# Fitting a minibinder to a helical patch on CutA

The surface in question belongs to CutA, a divalent-cation tolerance protein from a Marinimicrobia bacterium. It is mostly helical, with an arginine and a lysine at one end, a histidine and a loop tyrosine near the middle, and a mixture of asparagines and hydrophobic side chains at the other end. We follow an 86-residue minibinder as its side chains were changed against this patch. All the structures were predicted by computer, and all the outcomes were scored at their modelled interfaces rather than measured.

Target sequence: MNPVIFFTTVENKRKAQSIGNHLVKNRLAACVNIISNIESIYHWKDQLQQDTEFLLMIKSDASKKENIQKIFDNYHPYDLPELIMVTIDDGSIEYLEWMKQNLSKEMDE

Starting binder: GNASGLSEAELAKNRKEYLAEGKVISARAKEAIKTGDADEMRKAIKELDALLNKMSADGDKTKVMKKLNDDLEALLHEMLTILEKQ

Here is the predicted structure of the unmutated complex.
Amino acid sequence: MNPVIFFTTVENKRKAQSIGNHLVKNRLAACVNIISNIESIYHWKDQLQQDTEFLLMIKSDASKKENIQKIFDNYHPYDLPELIMVTIDDGSIEYLEWMKQNLSKEMDE
Amino acid sequence: GNASGLSEAELAKNRKEYLAEGKVISARAKEAIKTGDADEMRKAIKELDALLNKMSADGDKTKVMKKLNDDLEALLHEMLTILEKQ
Repeated sequence: MNPVIFFTTVENKRKAQSIGNHLVKNRLAACVNIISNIESIYHWKDQLQQDTEFLLMIKSDASKKENIQKIFDNYHPYDLPELIMVTIDDGSIEYLEWMKQNLSKEMDE
Repeated sequence: GNASGLSEAELAKNRKEYLAEGKVISARAKEAIKTGDADEMRKAIKELDALLNKMSADGDKTKVMKKLNDDLEALLHEMLTILEKQ
């Protein structure tokens, strides 16, 4: 297992929960944390934006990236959805093993 | 009270519209699943998502709206799972 955290942001809590539930149910994430009411400051089409959003921390395996991207292509609300990956260099043995077990099951056909 | 600021009469009207809209979209989604039509599944996902957003914005906590929400979410996720395997 190559443990990672994927990050994305969405506009509302329902959408965050819908994506998070889907990822966990389909073994594309072991856990999804939803951090509500983040403030995002960025340029878009040369204009400064400030939005309130929801951040998903998606605890997963690097091998799941392409399948997560397919979900985002079909369901993420933004034209350019955030999908960035950070490696987990270390953690408690029990927690990382729990992640591995939850990610190693195959999706039902 | 409600979180949207809508009156009970407005919520009741919207409830009827969402049930009718949900029935139409669900029938098309189920047909798309049966035929394996990926383009129709993507269209249905967008329509379900838009409906679910309106329902969430109203904040209607009745049992009938919770059941509709759960049914629509389940159908949407079924199509996502199918599309992931393509």

The binder presented helices 2 and 3. On helix 2, its D49 formed salt bridges with the target's R14 and K15, while its L52, N53 and S56 gathered around that same arginine. Along helix 3, binder E73 paired with target R14, binder H77 met target S18 and H22, and binder E84 reached target K70 and I71. Both helices contacted the target's Y75.

A script chose the substitutions, always in the binder. Each trial was built on the incumbent, the best design up to that point, and judged against it.

## Around the target's Y75 and R14

Trial 1 made the substitution L76I, and the modelled interface improved. On helix 3, leucine and isoleucine both rested against the target's Y75, so the change kept a hydrophobic contact while moving the side chain's branch closer to the backbone. Elsewhere, hydrogen bonds were lost from binder D49 to target Y75 and from binder H77 to target S18. Isoleucine may have fitted the ring better, but the contacts alone did not explain the gain. This design became the incumbent.

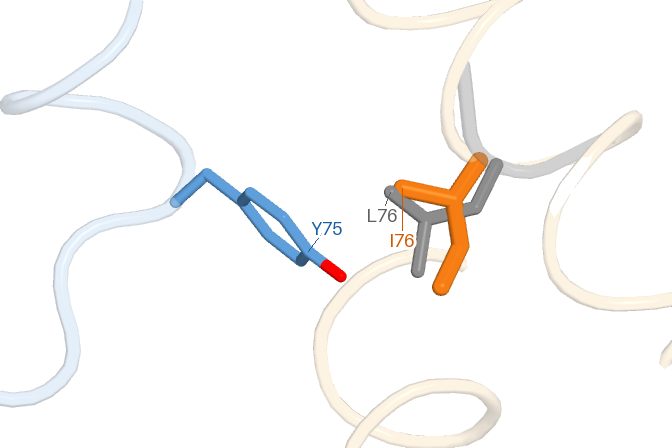
L76I is shown beside the target's Y75, with the old side chain gray, the new one orange and the target blue. Dashes in these pictures mark polar contacts in a single prediction; the text follows the consensus of the predictions, so the two can differ.

Trial 2 combined R42S/S56Y/T81N, and computed binding hardly moved. On helix 2, the short S42 gave up arginine's hydrogen bond to target N74, while Y56 spread across target N12 as well as R14. On helix 3, N81 preserved the hydrogen bond to target N26. Binder N53 also gained a hydrogen bond to target N12, and binder E84 lost its backbone hydrogen bond with target K70. Gains and losses may have cancelled, and the incumbent stayed.

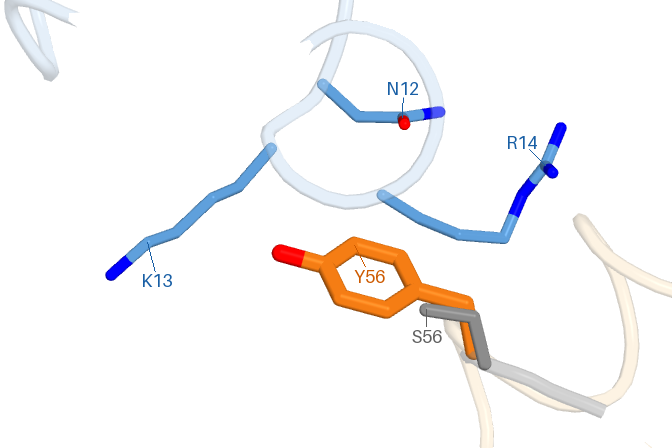
S56Y is shown with the target's N12, K13 and R14.

Trial 3, D49W/I76L/E84N, gave a far poorer predicted binder. In the incumbent, D49 had paired with the target's R14 and K15, I76 had touched target Y75, and E84 had met target N67 and K70. The variant could not be placed reliably, so its new contacts were unknown. Replacing an acid beside two positive residues with a bulky, neutral ring was a plausible cause, although the trial also reversed the earlier gain at position 76. None of it was kept.

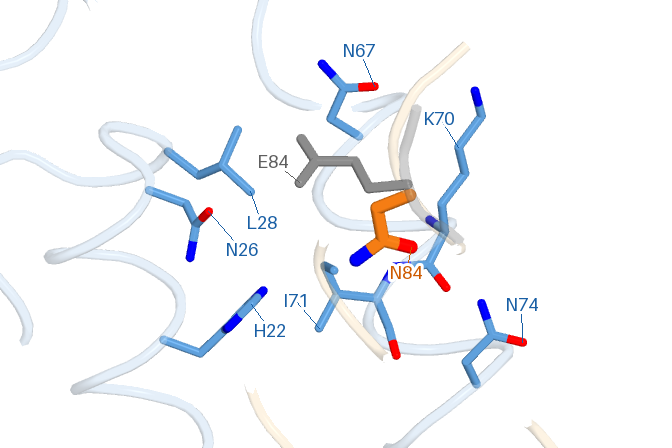
E84N is laid onto the earlier design's pose, near target residues including N67, K70 and I71.

With S56E/E73L/T81Q in trial 4, computed binding went down sharply. E56 added a salt bridge to target R14, and Q81 kept the hydrogen bond to target N26 while also leaning against it. L73, however, lost glutamate's salt bridge to target R14 and hydrogen bond to target S18, and scarcely reached the surface. Binder D49 also stopped nestling against target Y75. The loss of polar partners at position 73 seemed the likeliest explanation, though it was not isolated, and the incumbent remained.

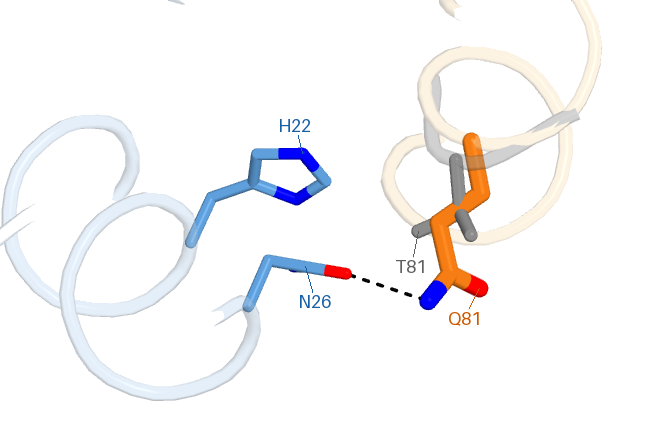
T81Q is shown with the target's H22 and N26.

Trial 5 introduced L52F/E73S/E84Y and was far inferior by the score. Beforehand, L52 had lain against target R14, E73 had bonded to target R14 and S18, and E84 had sat by target N67 and K70. Afterward there was no trustworthy arrangement to inspect. The new aromatic rings may have crowded the interface, but notice that this variant, like the previous one, had removed the binder's E73. It was set aside.

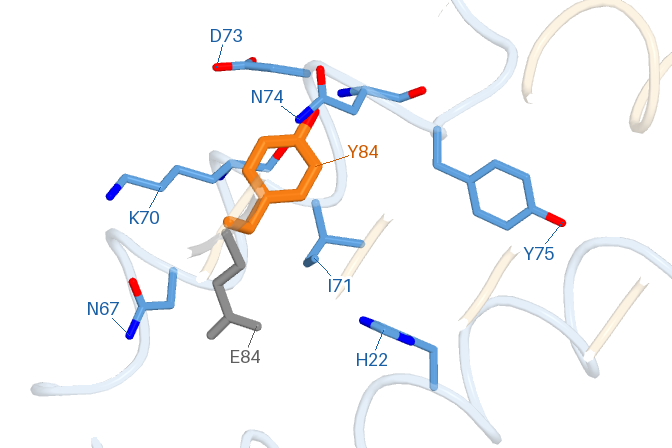
E84Y is laid onto the earlier design's pose, among target residues including K70, I71 and N74.

## Along the target, from R14 to I71

In trial 6, N69S/H77N/E84M was predicted to stabilize the complex. All three sat on helix 3, where position 69 had no steady contact before or after. N77 gave up histidine's contact with target S18, but kept the hydrogen bond to target H22 and added one to N26. M84 retained the backbone hydrogen bond with target K70 and settled among the target's L28, N67, K70 and I71. A flexible, nonpolar side chain probably suited that partly hydrophobic spot better than a carboxylate, though the credit could not be divided. All three substitutions were carried forward.

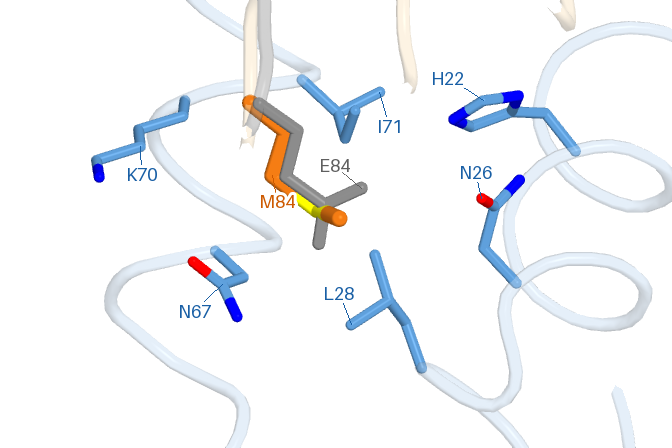
E84M is shown among target residues including L28, N67, K70 and I71.

Trial 7 tested N53D alone, and the score was essentially level. On helix 2, asparagine's hydrogen bond to target R14 became a salt bridge, but the new negative charge also lay close to the target's E11. Repulsion may have offset the attraction, since a charge feels all of its neighbours. The incumbent kept its asparagine.

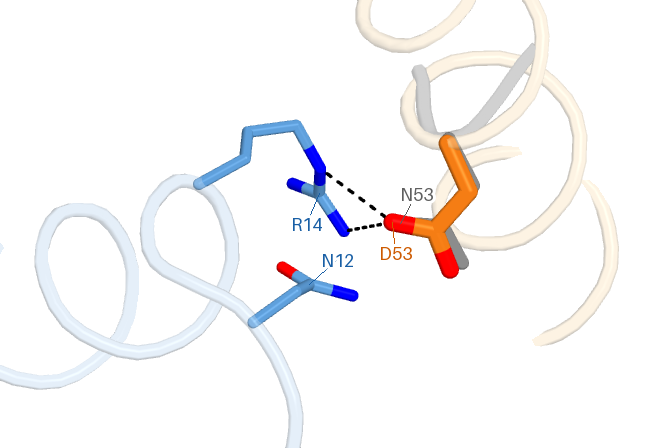
N53D is shown with the target's N12 and R14.

Trial 8 brought K63I/N77M/M84E, and the modelled interface deteriorated. Position 63, on helix 3, made no lasting contact in either form. M77 still touched target H22 but lost the hydrogen bonds to it and to N26, and E84 kept only target I71 from methionine's broad footprint. Binder N53 gained a hydrogen bond to target N12, evidently too little to compensate. The losses at binder positions 77 and 84 could each have contributed, and the variant was dropped.

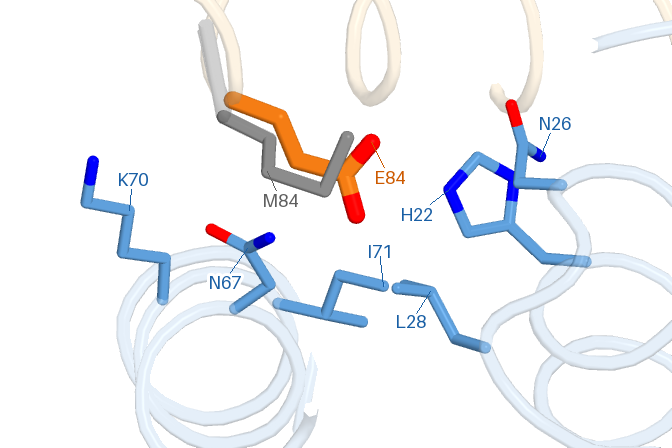
M84E is shown with target residues including L28, N67, K70 and I71.

The single substitution I76Q, in trial 9, was predicted to destabilize the complex severely. Glutamine still lay against target Y75 and even formed a hydrogen bond with it, while binder D49 lost its close contact with that ring. One reading is that burying a polar amide cost more than the new bond returned, and disturbed the neighbouring fit as well. Isoleucine stayed in the incumbent.

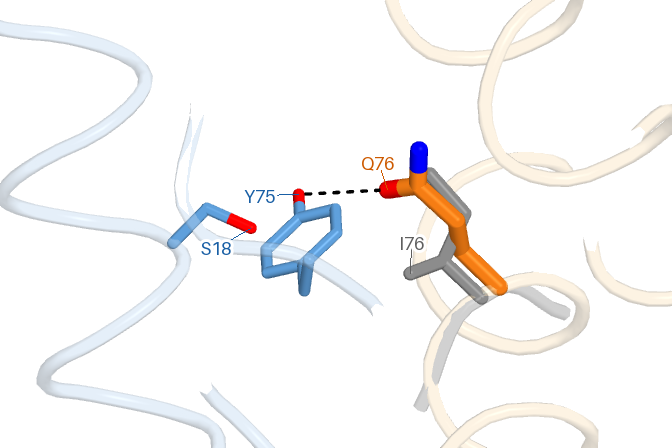
I76Q is shown with the target's S18 and Y75.

## The basic patch and the target's tail

Trial 10 joined N53D/S56W/T81K, and computed binding went up. On helix 2, D53 again turned a hydrogen bond with target R14 into a salt bridge, and W56 replaced serine against that arginine. An indole ring offers a broad face that often suits a guanidinium group. On helix 3, K81 traded threonine's hydrogen bond to target N26 for contact with target N26 and M107 and a hydrogen bond to the backbone of target D108. Because N53D alone had been neutral, the gain probably needed at least one of its companions. This design became the incumbent.

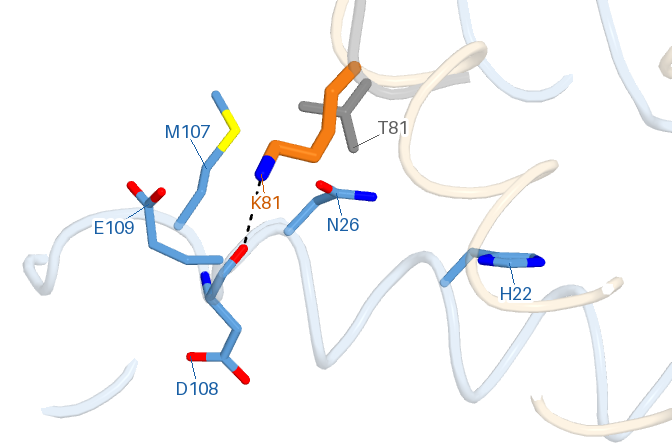
T81K is shown with the target's H22, N26, M107, D108 and E109.

Trial 11, I45F/D53H/W56A, produced a much poorer predicted binder. These helix 2 positions had supplied a hydrophobic contact with target Y75, a salt bridge to target R14 and a ring against that same arginine. The variant's placement was too uncertain to show what replaced them. Crowding beside the tyrosine and weaker engagement of the arginine were both possible, and the incumbent stood.

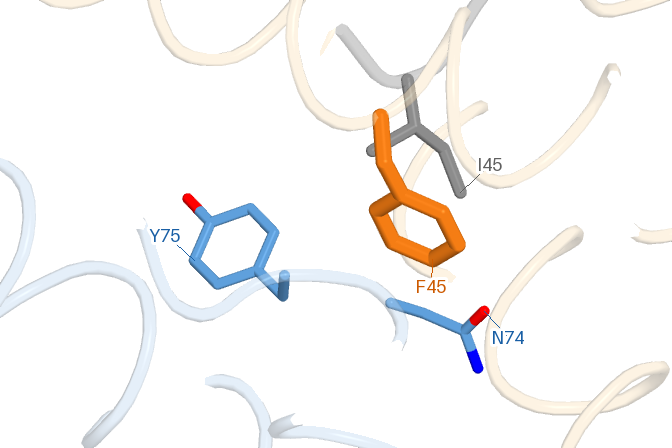
I45F is shown with the target's N74 and Y75.

After L52W in trial 12, the modelled interface deteriorated. Leucine on helix 2 had touched target R14, and the larger tryptophan extended to target S18 too. Meanwhile the binder's E73 lost its salt bridge and hydrogen bond to those very residues, and bonded to target N21 instead. The ring appeared to have won its extra contact by displacing a useful neighbour, so leucine was retained.

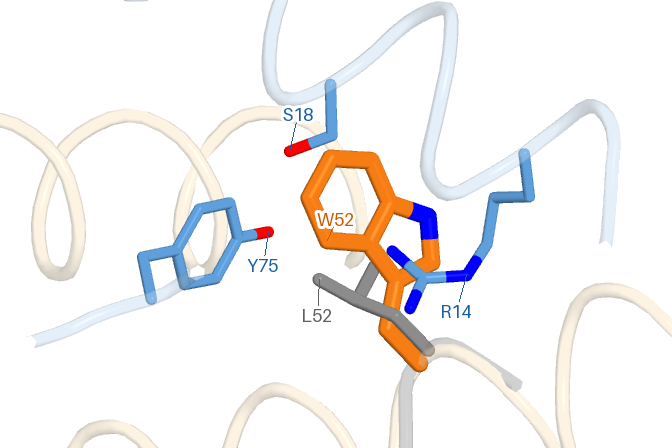
L52W is shown with the target's R14, S18 and Y75.

## The two contact helices and their surroundings

Trial 13 made E21Q, with no appreciable change in computed binding. This position lay on helix 1, and neither the acid nor the amide had a steady contact with the target, which was consistent with the result. The substitution was not kept.

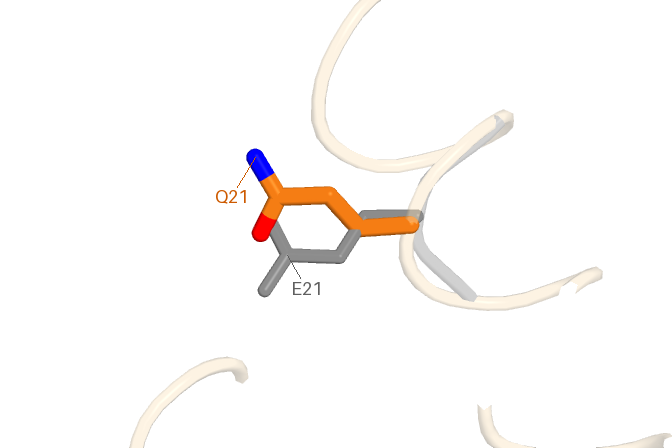
E21Q is shown with no target residue close enough to be drawn.

Trial 14, N77D/K81Q/M84N, was inferior by the score. D77 preserved asparagine's hydrogen bonds to target H22 and N26. Q81 formed a hydrogen bond to target N26 but lost lysine's reach to M107 and D108 in the target's tail. N84 stayed against target N67, K70 and I71, yet lost target L28 and M107 along with the backbone hydrogen bond. The shorter reach at the end of helix 3 offered an explanation, though the new charge at position 77 might also have mattered. The incumbent was unchanged.

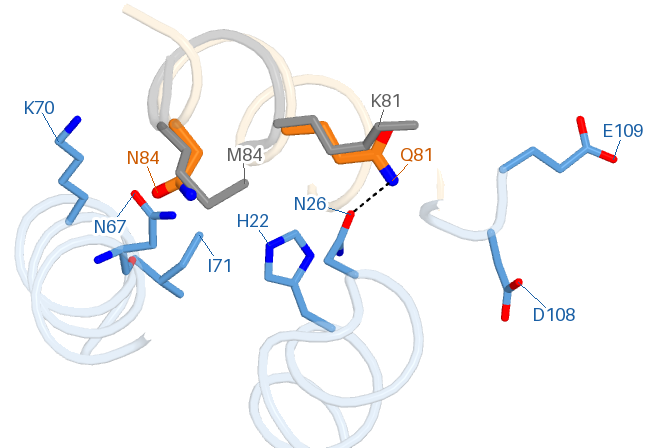
M84N and K81Q are shown with target residues including N26, N67, K70, I71 and D108.

With K61D in trial 15, the modelled interface was neither better nor worse. The substitution reversed a charge in a binder loop, but neither side chain engaged the target consistently, so there was probably little to gain or lose. Lysine remained.

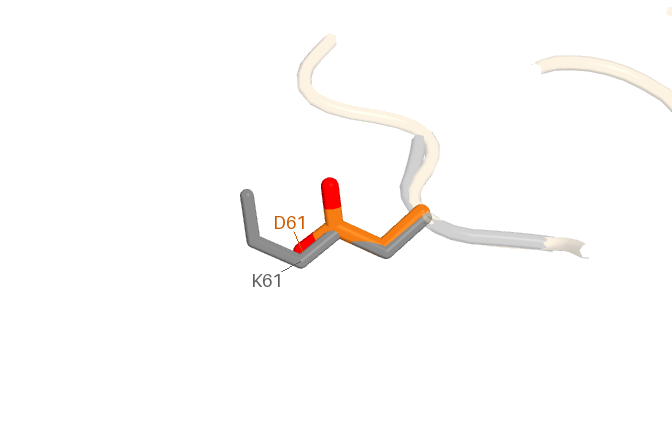
K61D is shown with no target residue within drawing distance.

Trial 16 tried K63I by itself and scored about the same as the incumbent, which stayed. Neither lysine nor isoleucine held a contact with the target from this part of helix 3. That suggested the decline in trial 8 had come from the changes at positions 77 or 84, or both.

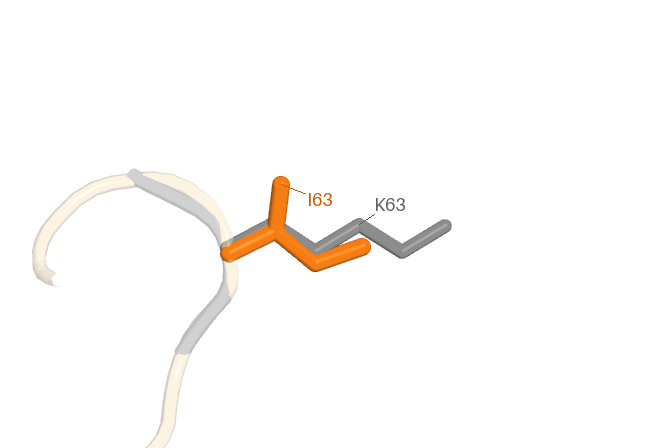
K63I is shown without target residues, as none lies near enough.

In trial 17, D49H/N77Q/Q86M sent computed binding steeply down. H49 still touched target K15 and Y75 and hydrogen-bonded to R14, but aspartate's salt bridges and its hydrogen bond to the tyrosine were gone. Q77 kept the hydrogen bonds to target H22 and N26 while shifting against K25, and loop position 86 only grazed target K70 in either form. Binder D53 picked up a salt bridge to target K15 and binder M84 a contact with target N26, but the binder's L80, K81 and M84 lost their snug fits against target N74, N26 and K70, respectively. The missing charge at position 49 was the leading suspect, though not a proven cause, and the variant was discarded.

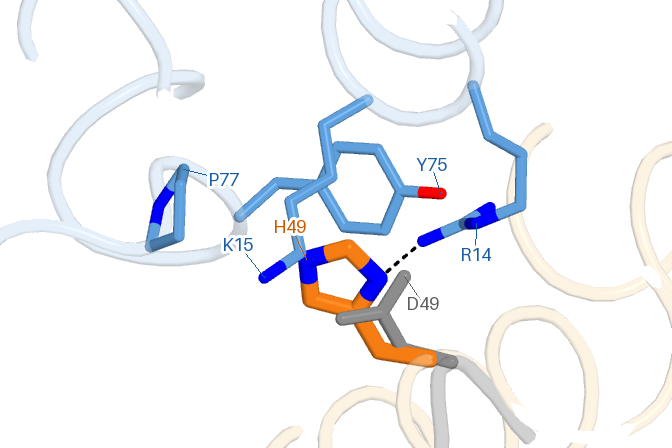
D49H is shown with the target's R14, K15, Y75 and P77.

## The whole interface

The best design overall was the one from trial 10. It carried N53D/S56W/N69S/L76I/H77N/T81K/E84M and was a far better predicted binder than the start, with a confidently modelled interface.

Final binder: GNASGLSEAELAKNRKEYLAEGKVISARAKEAIKTGDADEMRKAIKELDALLDKMWADGDKTKVMKKLSDDLEALINEMLKILMKQ

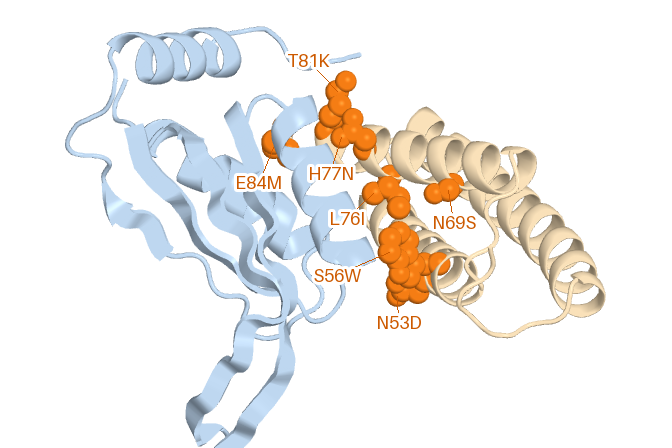
The final complex is shown with the target pale blue, the binder pale orange and the side chains that differ from the start as orange spheres.

So what did this surface want from a binder? Around the target's R14 and K15, the predictions favored acids at binder positions 49 and 73. Every variant lacking either fared far worse, although each carried other substitutions too. Leucine suited binder position 52 better than tryptophan, and the binder's D53 and W56 completed the arginine's surroundings as part of a favorable combination.

Around the target's Y75, the favored design used aliphatic side chains at binder positions 45, 76 and 80. The direct evidence came from position 76, where isoleucine was better than leucine and far better than glutamine. Farther along helix 3, grouped substitutions pointed to asparagine at 77 for hydrogen bonds with target H22 and N26, lysine at 81 to reach the target's tail, and methionine at 84 beside target L28 and I71.

Single changes away from the interface made little difference. The predictions argued against removing the acids that faced the basic patch, crowding them with a large ring at position 52, or putting polar side chains at positions 76 and 84.